# Nanobody mutations against endoribonuclease YbeY

Target, YbeY from a Chloroflexota bacterium: MTPVVVQISRWGPAALASGVDLERLRRTLQTGARLTEVRQDALTVLTLTSDDHVREYNRRYRGIDEPTDVLAFASQERPKDQRFQAPPGTEHWLGDIVISLQRARAQARAAGHPVEEELRMLAVHGFLHLLGYDHANDADERRMTALTQRILEAG

Starting nanobody, numbered sequentially along the chain: QVQLQESGGGTVQPGGSLKLSCSAAPEITGVNVTMGWFRQAPGQEREFVAGILWFLGFTYYADSVKGRFTISRDNAMNAVYLQMNSVKAEDTAVYYCAASLEGPWDPESGEYDYWGQGTQVTVSS

Predicted starting complex, target first:
Amino acid sequence: MTPVVVQISRWGPAALASGVDLERLRRTLQTGARLTEVRQDALTVLTLTSDDHVREYNRRYRGIDEPTDVLAFASQERPKDQRFQAPPGTEHWLGDIVISLQRARAQARAAGHPVEEELRMLAVHGFLHLLGYDHANDADERRMTALTQRILEAG
Amino acid sequence: QVQLQESGGGTVQPGGSLKLSCSAAPEITGVNVTMGWFRQAPGQEREFVAGILWFLGFTYYADSVKGRFTISRDNAMNAVYLQMNSVKAEDTAVYYCAASLEGPWDPESGEYDYWGQGTQVTVSS
């Protein structure tokens, strides 16, 4: 049985790395993949980066020139003006989760919990969006919230 | 084993152009690869020039080269390029390609996993 592959890309100031546990983030997303019955050998890419990069991606993909805390791009949602061809071994790529470290830190501070917990929450949220979960209504939001809590508690 | 190999170096006049290439072994160009160009002039520390995040295509440049250099990739050729335009005498250096599978926290750091042997660029006036 081939496990779900979680790759974490880092592109941000080293000063923002304090309190970030990459292995725990990896385990959390792997738990999410197991609990949501994602196919074996699926690939999820998590990028931890700056507000500037998230703002650029938000503008590029959504047409909104503002930073945000997390973006999720399913593999089929990439813009037609792509500057790259998928590398070998990405046949089962679910998509990308892109998180702003600055926003995550600010949100963690406001909520009174460690940045690691905020990053786990954002990563799971983005992951569920890659799978097609949403919160367009109260029932969907409750479902997504409950599933998020299950993943965070198990991983 | 040669995992990254630079080419395209040479002599160029000030204001001219030069294109560097970096060929990557197949195992380096998987998902989540961060690639960068660094340079080192004699008696200087190695410094960051440009970087690219393979999948998302996001690029970053040192202030000294913004607007003059362009980093790009070619998935079919398994290669990364550095297009150097409007070159200056201070661009004279050995240029190194670097790669990391999960990237350094700071793309300007030298904390990359793989390094090429370098290619000389000389801007002669």

All structures and binding effects here are computed, and only experiments could confirm them.

## Step 1: I52D and F58W

In the binder's CDR2, I52 grazes target W11, while F58 rests against target H53, E56 and Y57. What do an acid and a larger ring do here?

Prediction: The pair is expected to be harmless, and the starting design remains the current lead. D52 makes no lasting contact, and W58 meets target W11, H53 and Y57. Binder W54 gains contacts while N32 and T34 lose some, so the changes may cancel.

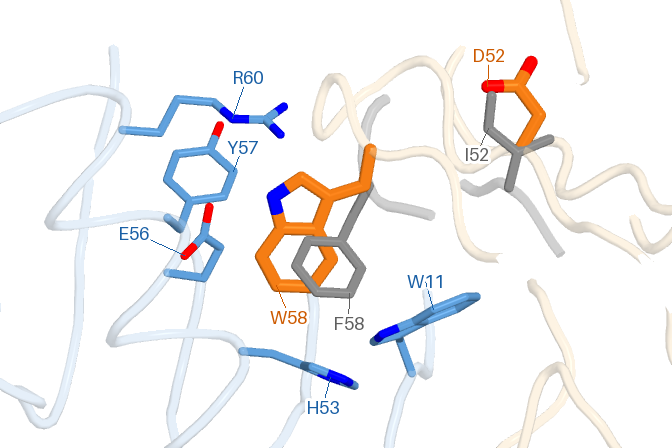
F58W and I52D near target W11, H53 and Y57, with old side chains gray, new ones orange and target residues blue. Here and below, any dashes link polar atoms that lie close in one sampled model; the text goes by what most predictions agree on, which may be fewer bonds.

## Step 2: L53I and F58N

Binder L53, also in CDR2, lies against target W11, and F58 against target H53, E56 and Y57. How do a reshaped aliphatic side chain and a small amide fare?

Prediction: These mutations are expected to reduce affinity and are dropped. No reliable binding pose emerges. Asparagine probably cannot replace the ring's broad surface, though isoleucine's different branching may also matter.

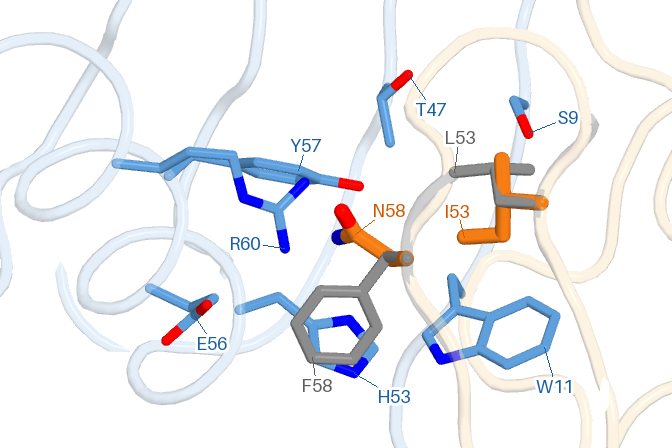
F58N and L53I, overlaid on the lead's pose near target W11, H53 and Y57.

## Step 3: W105Y and D106Y

In CDR3, W105 nestles among target R10, A14, A17, V20, L22, L48 and L101, and forms a backbone hydrogen bond with target G12. Binder D106 brushes target G12 and A14. What happens with tyrosine at both positions?

Prediction: The change is predicted to be very damaging, with no dependable pose, so the lead stands. Tyrosine is smaller and more polar than tryptophan and likely fills this largely hydrophobic pocket poorly. The added bulk at 106 could contribute.

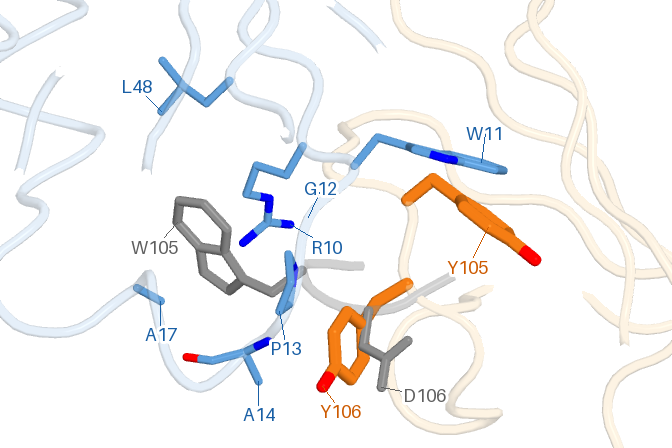
W105Y and D106Y, overlaid on the lead's pose near target R10, A14, A17 and L48.

## Step 4: G30L and F55W

G30 in CDR1 skims target P87, and F55 in CDR2 contacts target V45 and W93. What does extra hydrophobic bulk do?

Prediction: Both together are predicted to be tolerated, without displacing the lead. L30 still only skims target P87, which binder V31 now reaches. W55 keeps target W93 and exchanges V45 for F84, Q85 and P87, apparently trading one useful surface for another.

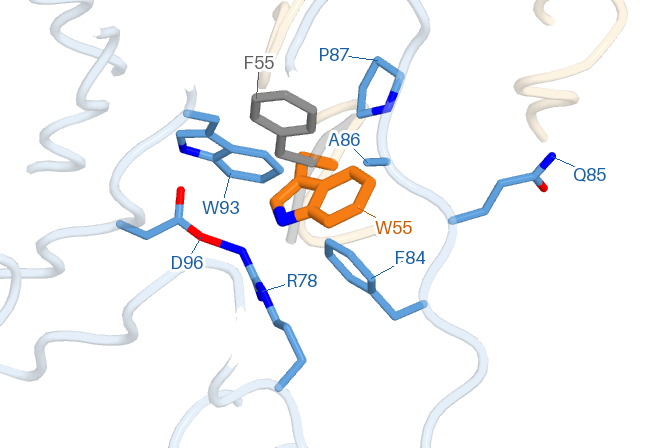
F55W beside target F84, Q85, P87 and W93.

## Step 5: G30D and G57H

Binder G30 has only a glancing contact with target P87, and G57 in CDR2 has no steady partner. What follows from giving these glycines polar side chains?

Prediction: Affinity is expected to fall sharply, and the variant, whose placement is uncertain, is discarded. The old contacts do not explain this. Since leucine was tolerated at 30, the cause may be aspartate's charge or a need for glycine's backbone freedom at 57.

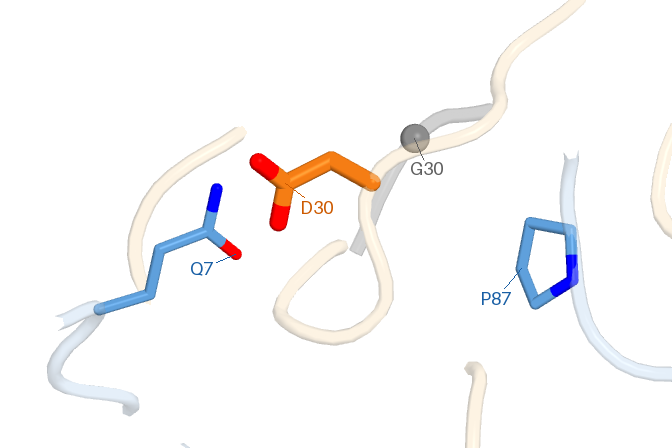
G30D, overlaid on the lead's pose near target Q7 and P87.

## Step 6: G51K and Y60L

Both CDR2 positions face target W11, with G51 touching it lightly and Y60 leaning on it. How does the design respond to lysine and leucine?

Prediction: The pair is predicted to be helpful and becomes the current lead. Both new side chains contact target W11, and K51 hydrogen-bonds to the backbone of target R10. The pose shifts: binder F58 reaches target T47 and V98, and N32 hydrogen-bonds to target Q7, while binder E102 and G103 lose backbone hydrogen bonds to R10. Better seating of CDR2 may explain the gain, but neither mutation can be credited alone.

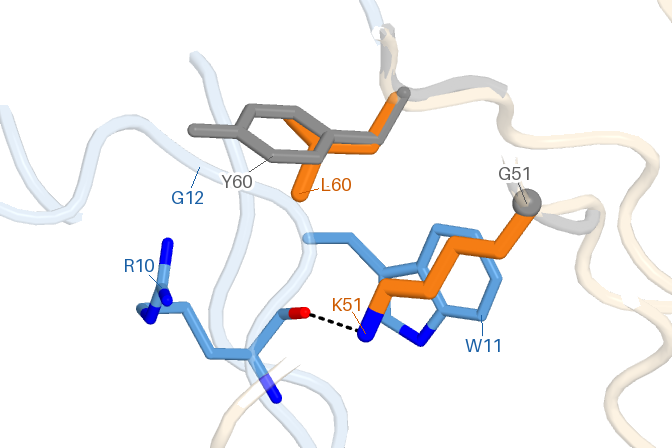
Y60L and G51K near target R10, W11 and G12, with the old binder overlaid on the new pose.

## Step 7: K51G and E102Q

Binder K51 now contacts target W11 and the R10 backbone, while E102 in CDR3 lies against target Q7. What comes of restoring glycine and replacing the acid with an amide?

Prediction: This is expected to enhance affinity greatly, and the variant becomes the current lead, carrying Y60L and E102Q. G51 only grazes target W11, and Q102 keeps the Q7 contact. Binder L60 gains target G12, P107 gains W11, and W105 forms a backbone hydrogen bond with R10. Removing lysine may let CDR3 settle closer, and a neutral amide may suit the uncharged Q7. Their separate effects are unknown.

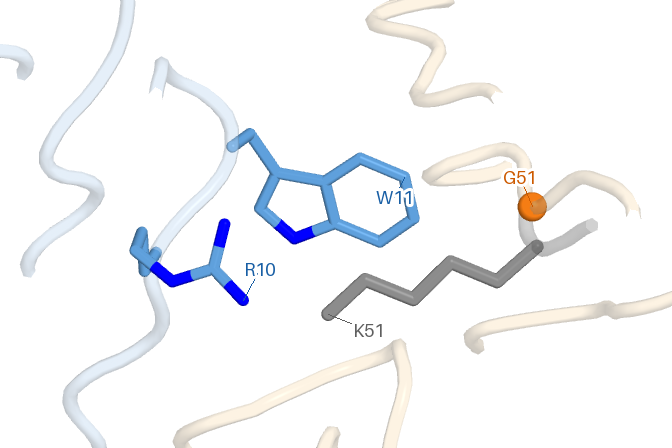
K51G beside target R10 and W11.

## Step 8: L53Y and L60Q

Binder L53 and L60 both press on target W11, and L60 also meets target G12. What is the effect of more polar replacements?

Prediction: They are predicted to be very harmful and are not kept. The model finds no convincing pose. Target W11 probably prefers compact nonpolar neighbours to a bulky phenol or an amide.

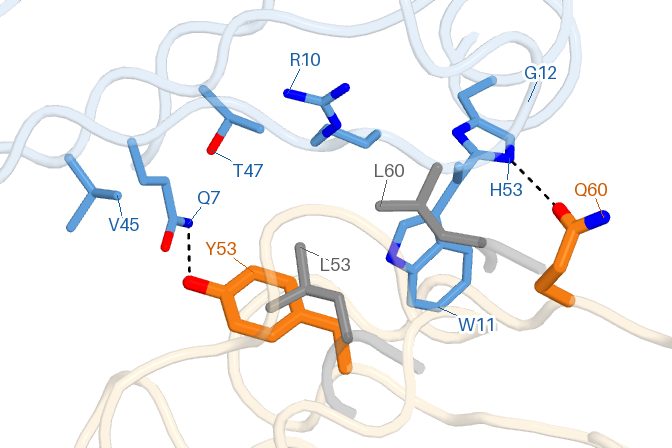
L53Y and L60Q near target R10, W11 and G12.

## Step 9: D106S and E108T

In the current lead, CDR3 residues D106 and E108 each form a salt bridge with target R10. How do small hydroxyl side chains compare?

Prediction: A large loss of affinity is expected, with no trustworthy pose, and the lead is unchanged. Serine and threonine can hydrogen-bond but cannot balance arginine's charge, so the lost salt bridges are the likely cause.

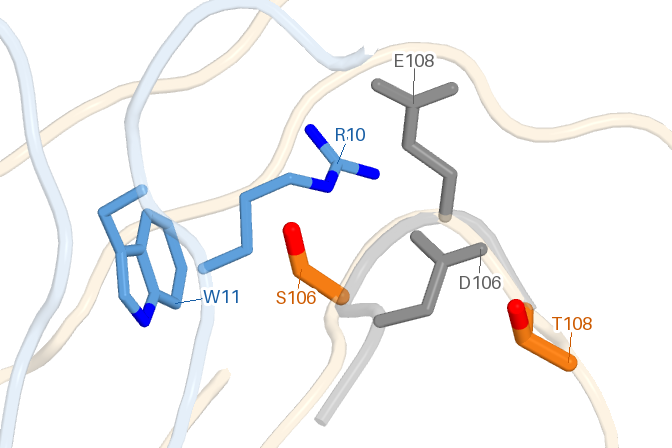
D106S and E108T, overlaid on the lead's pose near target R10 and W11.

## Step 10: F55T and T59Y

Binder F55 now lies against target R78 and Q82, and the backbone of T59 hydrogen-bonds to target H53. What if CDR2 loses a ring at 55 and gains one at 59?

Prediction: The exchange is predicted to be highly damaging and is rejected. Its pose is unresolved. Threonine likely covers too little of the long target side chains, and tyrosine may disturb the backbone at 59.

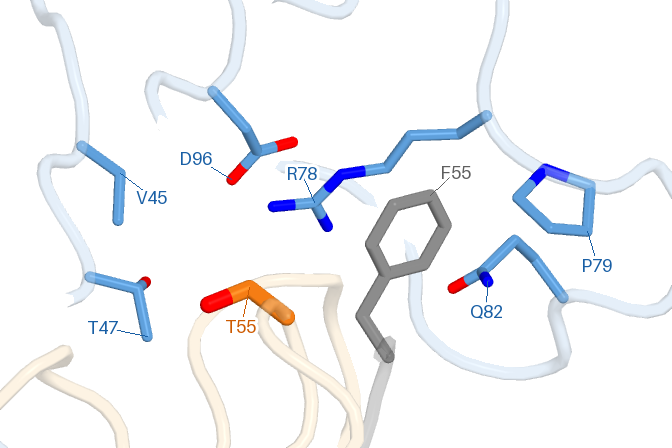
F55T, overlaid on the lead's pose near target R78 and Q82.

## Step 11: L56N and Q102Y

L56 in CDR2 contacts target Y57, and Q102 in CDR3 contacts target Q7. What do an amide at 56 and a ring at 102 bring?

Prediction: Together they are expected to reduce affinity severely, leaving no clear pose, so the lead stays. Asparagine may be a poor partner for the target's aromatic ring, or tyrosine may crowd Q7.

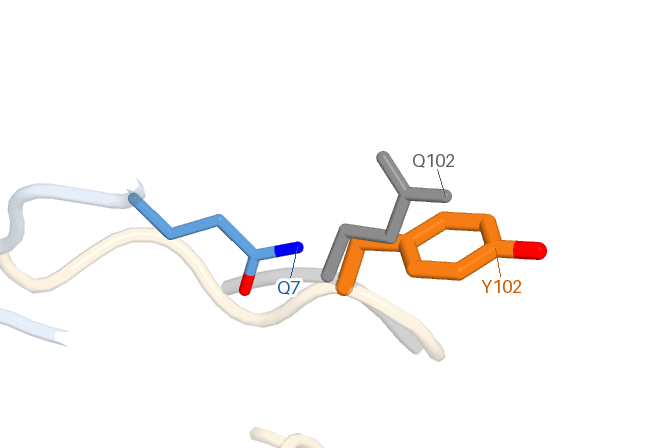
Q102Y, overlaid on the lead's pose near target Q7.

## Step 12: L53Y and P107A

Binder L53 touches target W11, and P107 in CDR3 sits against target R10 and W11. How does tyrosine at 53 fare alongside alanine at 107?

Prediction: This pairing is predicted to be very harmful and is set aside, despite new contacts. Y53 keeps target W11 and hydrogen-bonds to target D96, while A107 keeps W11 and forms a backbone hydrogen bond with R10. However, binder E108 loses its salt bridge to R10, perhaps because proline held the loop in shape. Y53 is also suspect, given step 8.

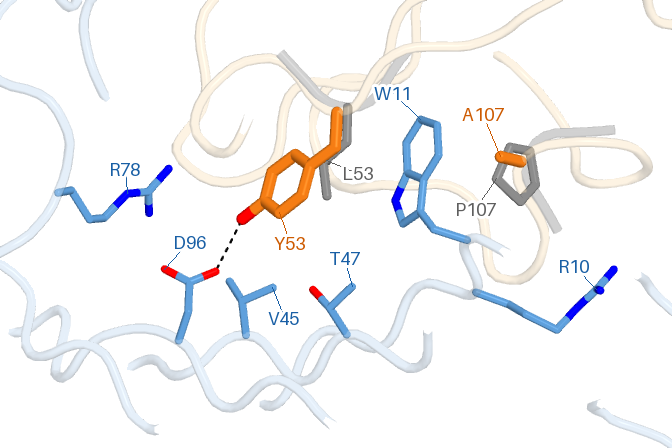
L53Y and P107A near target R10, W11 and D96.

## Step 13: I52T and F58Y

Binder I52 brushes target W11, while F58 is now surrounded by target W11, T47, T49, H53, Y57 and V98. What does a hydroxyl at each position do?

Prediction: Affinity is expected to drop steeply, with no reliable pose, and neither mutation is kept. Position 52 accepted aspartate in the starting design, which points toward Y58, whose hydroxyl may lack room or a partner in this enclosed site.

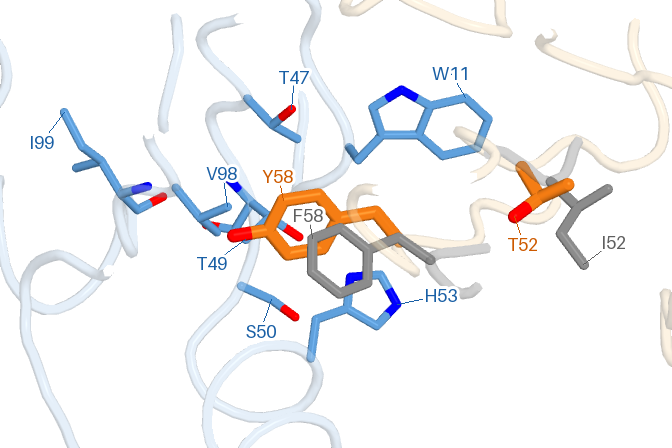
F58Y and I52T, overlaid on the lead's pose near target W11, T47, T49 and V98.

## Step 14: W54Y and F55E

In CDR2, W54 rests on target F84, and F55 on target R78 and Q82. What results from a smaller ring and an acid near the arginine?

Prediction: The combination is predicted to be strongly damaging, and the lead holds. No credible pose supports a salt bridge to target R78. As in step 10, losing the ring at 55 may be costly, and tyrosine may cover F84 less well.

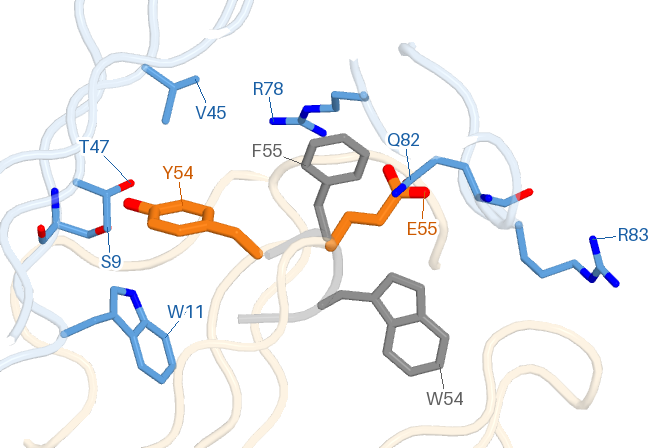
F55E and W54Y, overlaid on the lead's pose near target R78 and Q82.

## Step 15: V31F and G103A

V31 in CDR1 touches target W93 and hydrogen-bonds through its backbone to target R78. G103 in CDR3 skims target I8. What happens when both grow?

Prediction: The mutations are expected to reduce affinity greatly and are dropped. F31 spreads over target L43, F84, A86, P87, T90 and W93 but lacks the R78 hydrogen bond, while A103 grazes target S9. The contacts hardly explain so large a loss, though alanine might strain CDR3 near W105.

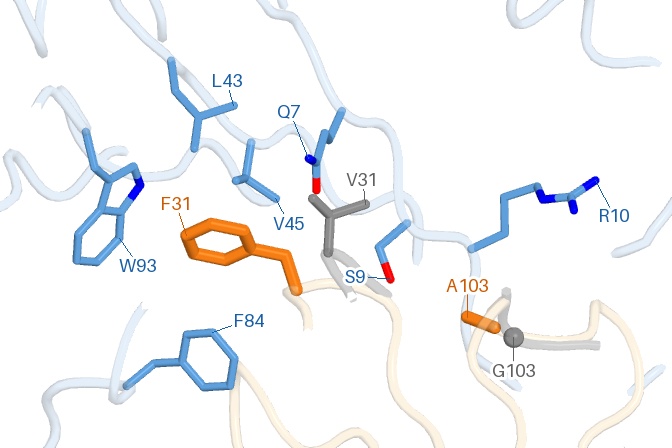
V31F and G103A near target S9, L43, F84 and W93, with the old binder overlaid on the new pose.

## Step 16: G51Y and I52Y

Binder G51 and I52 make only slight contact with target W11. How do two tyrosines fare here?

Prediction: They are predicted to be very harmful, yielding no dependable pose, and the lead remains. Lysine fitted at 51 in step 6, but two rigid rings may crowd W11 or disrupt the base of CDR2.

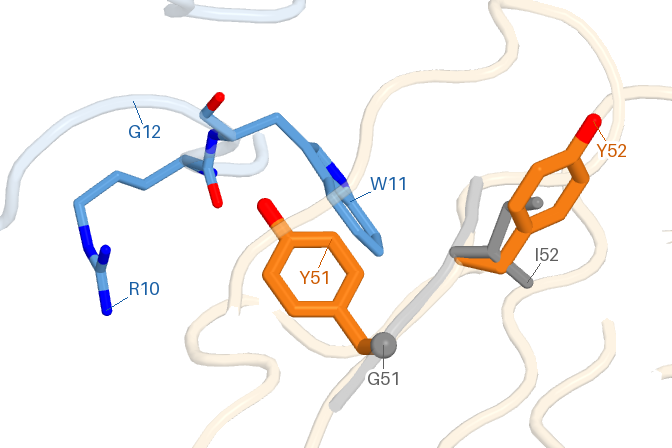
G51Y and I52Y, overlaid on the lead's pose near target R10, W11 and G12.

## Step 17: G51R and F58Y

Binder G51 grazes target W11, and F58 fills the site lined by target W11, T47, T49, H53, Y57 and V98. What does arginine at 51 do together with tyrosine at 58?

Prediction: A major loss of affinity is expected, and the variant, with no settled pose, is discarded. Y58 recurs from step 13, adding to the suspicion against its hydroxyl. Arginine could also crowd the region around target R10.

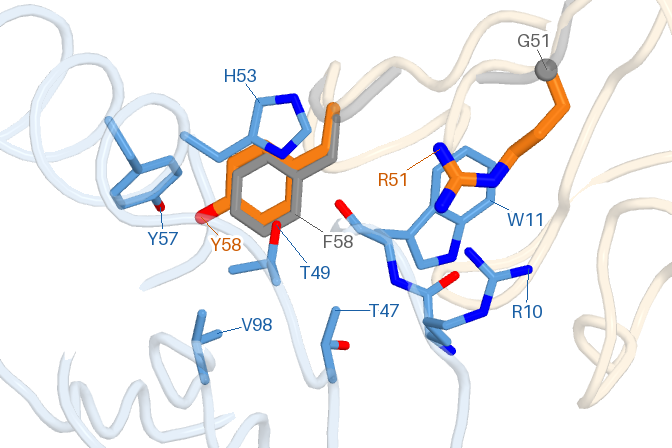
F58Y and G51R, overlaid on the lead's pose near target R10, W11, T47 and V98.

## The final design

The best design comes from step 7 and differs from the start only by Y60L and E102Q. It is predicted to bind far better, with a confidently modelled interface.

Final sequence: QVQLQESGGGTVQPGGSLKLSCSAAPEITGVNVTMGWFRQAPGQEREFVAGILWFLGFTLYADSVKGRFTISRDNAMNAVYLQMNSVKAEDTAVYYCAASLQGPWDPESGEYDYWGQGTQVTVSS

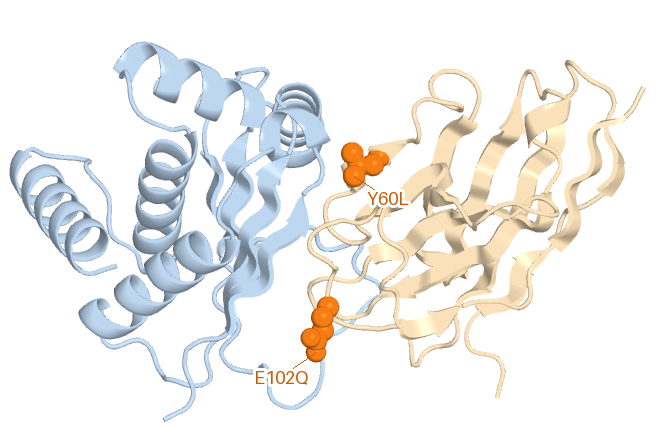
The whole final complex, with the target pale blue, the binder pale orange and side chains that differ from the start as orange spheres.

## What this target wants from a binder

The predictions favor nonpolar side chains around target W11, namely binder L53, F58, L60 and P107, with F58 also reaching target T47, H53, Y57 and V98. They favor tryptophan at 105 for the pocket formed by target A17, L22 and L48, and acids at 106 and 108 for target R10. Rings at 54 and 55 cover target F84, R78 and Q82, leucine at 56 meets target Y57, and glutamine at 102 suits target Q7.

They disfavor tyrosine at 53 or 58, small or acidic replacements at 55, and removing both acids beside target R10. Glycine appears the safest choice at 51, 57 and 103. Because the mutations came in pairs, these single-position preferences remain inferences, and extra contacts alone do not guarantee better predicted binding.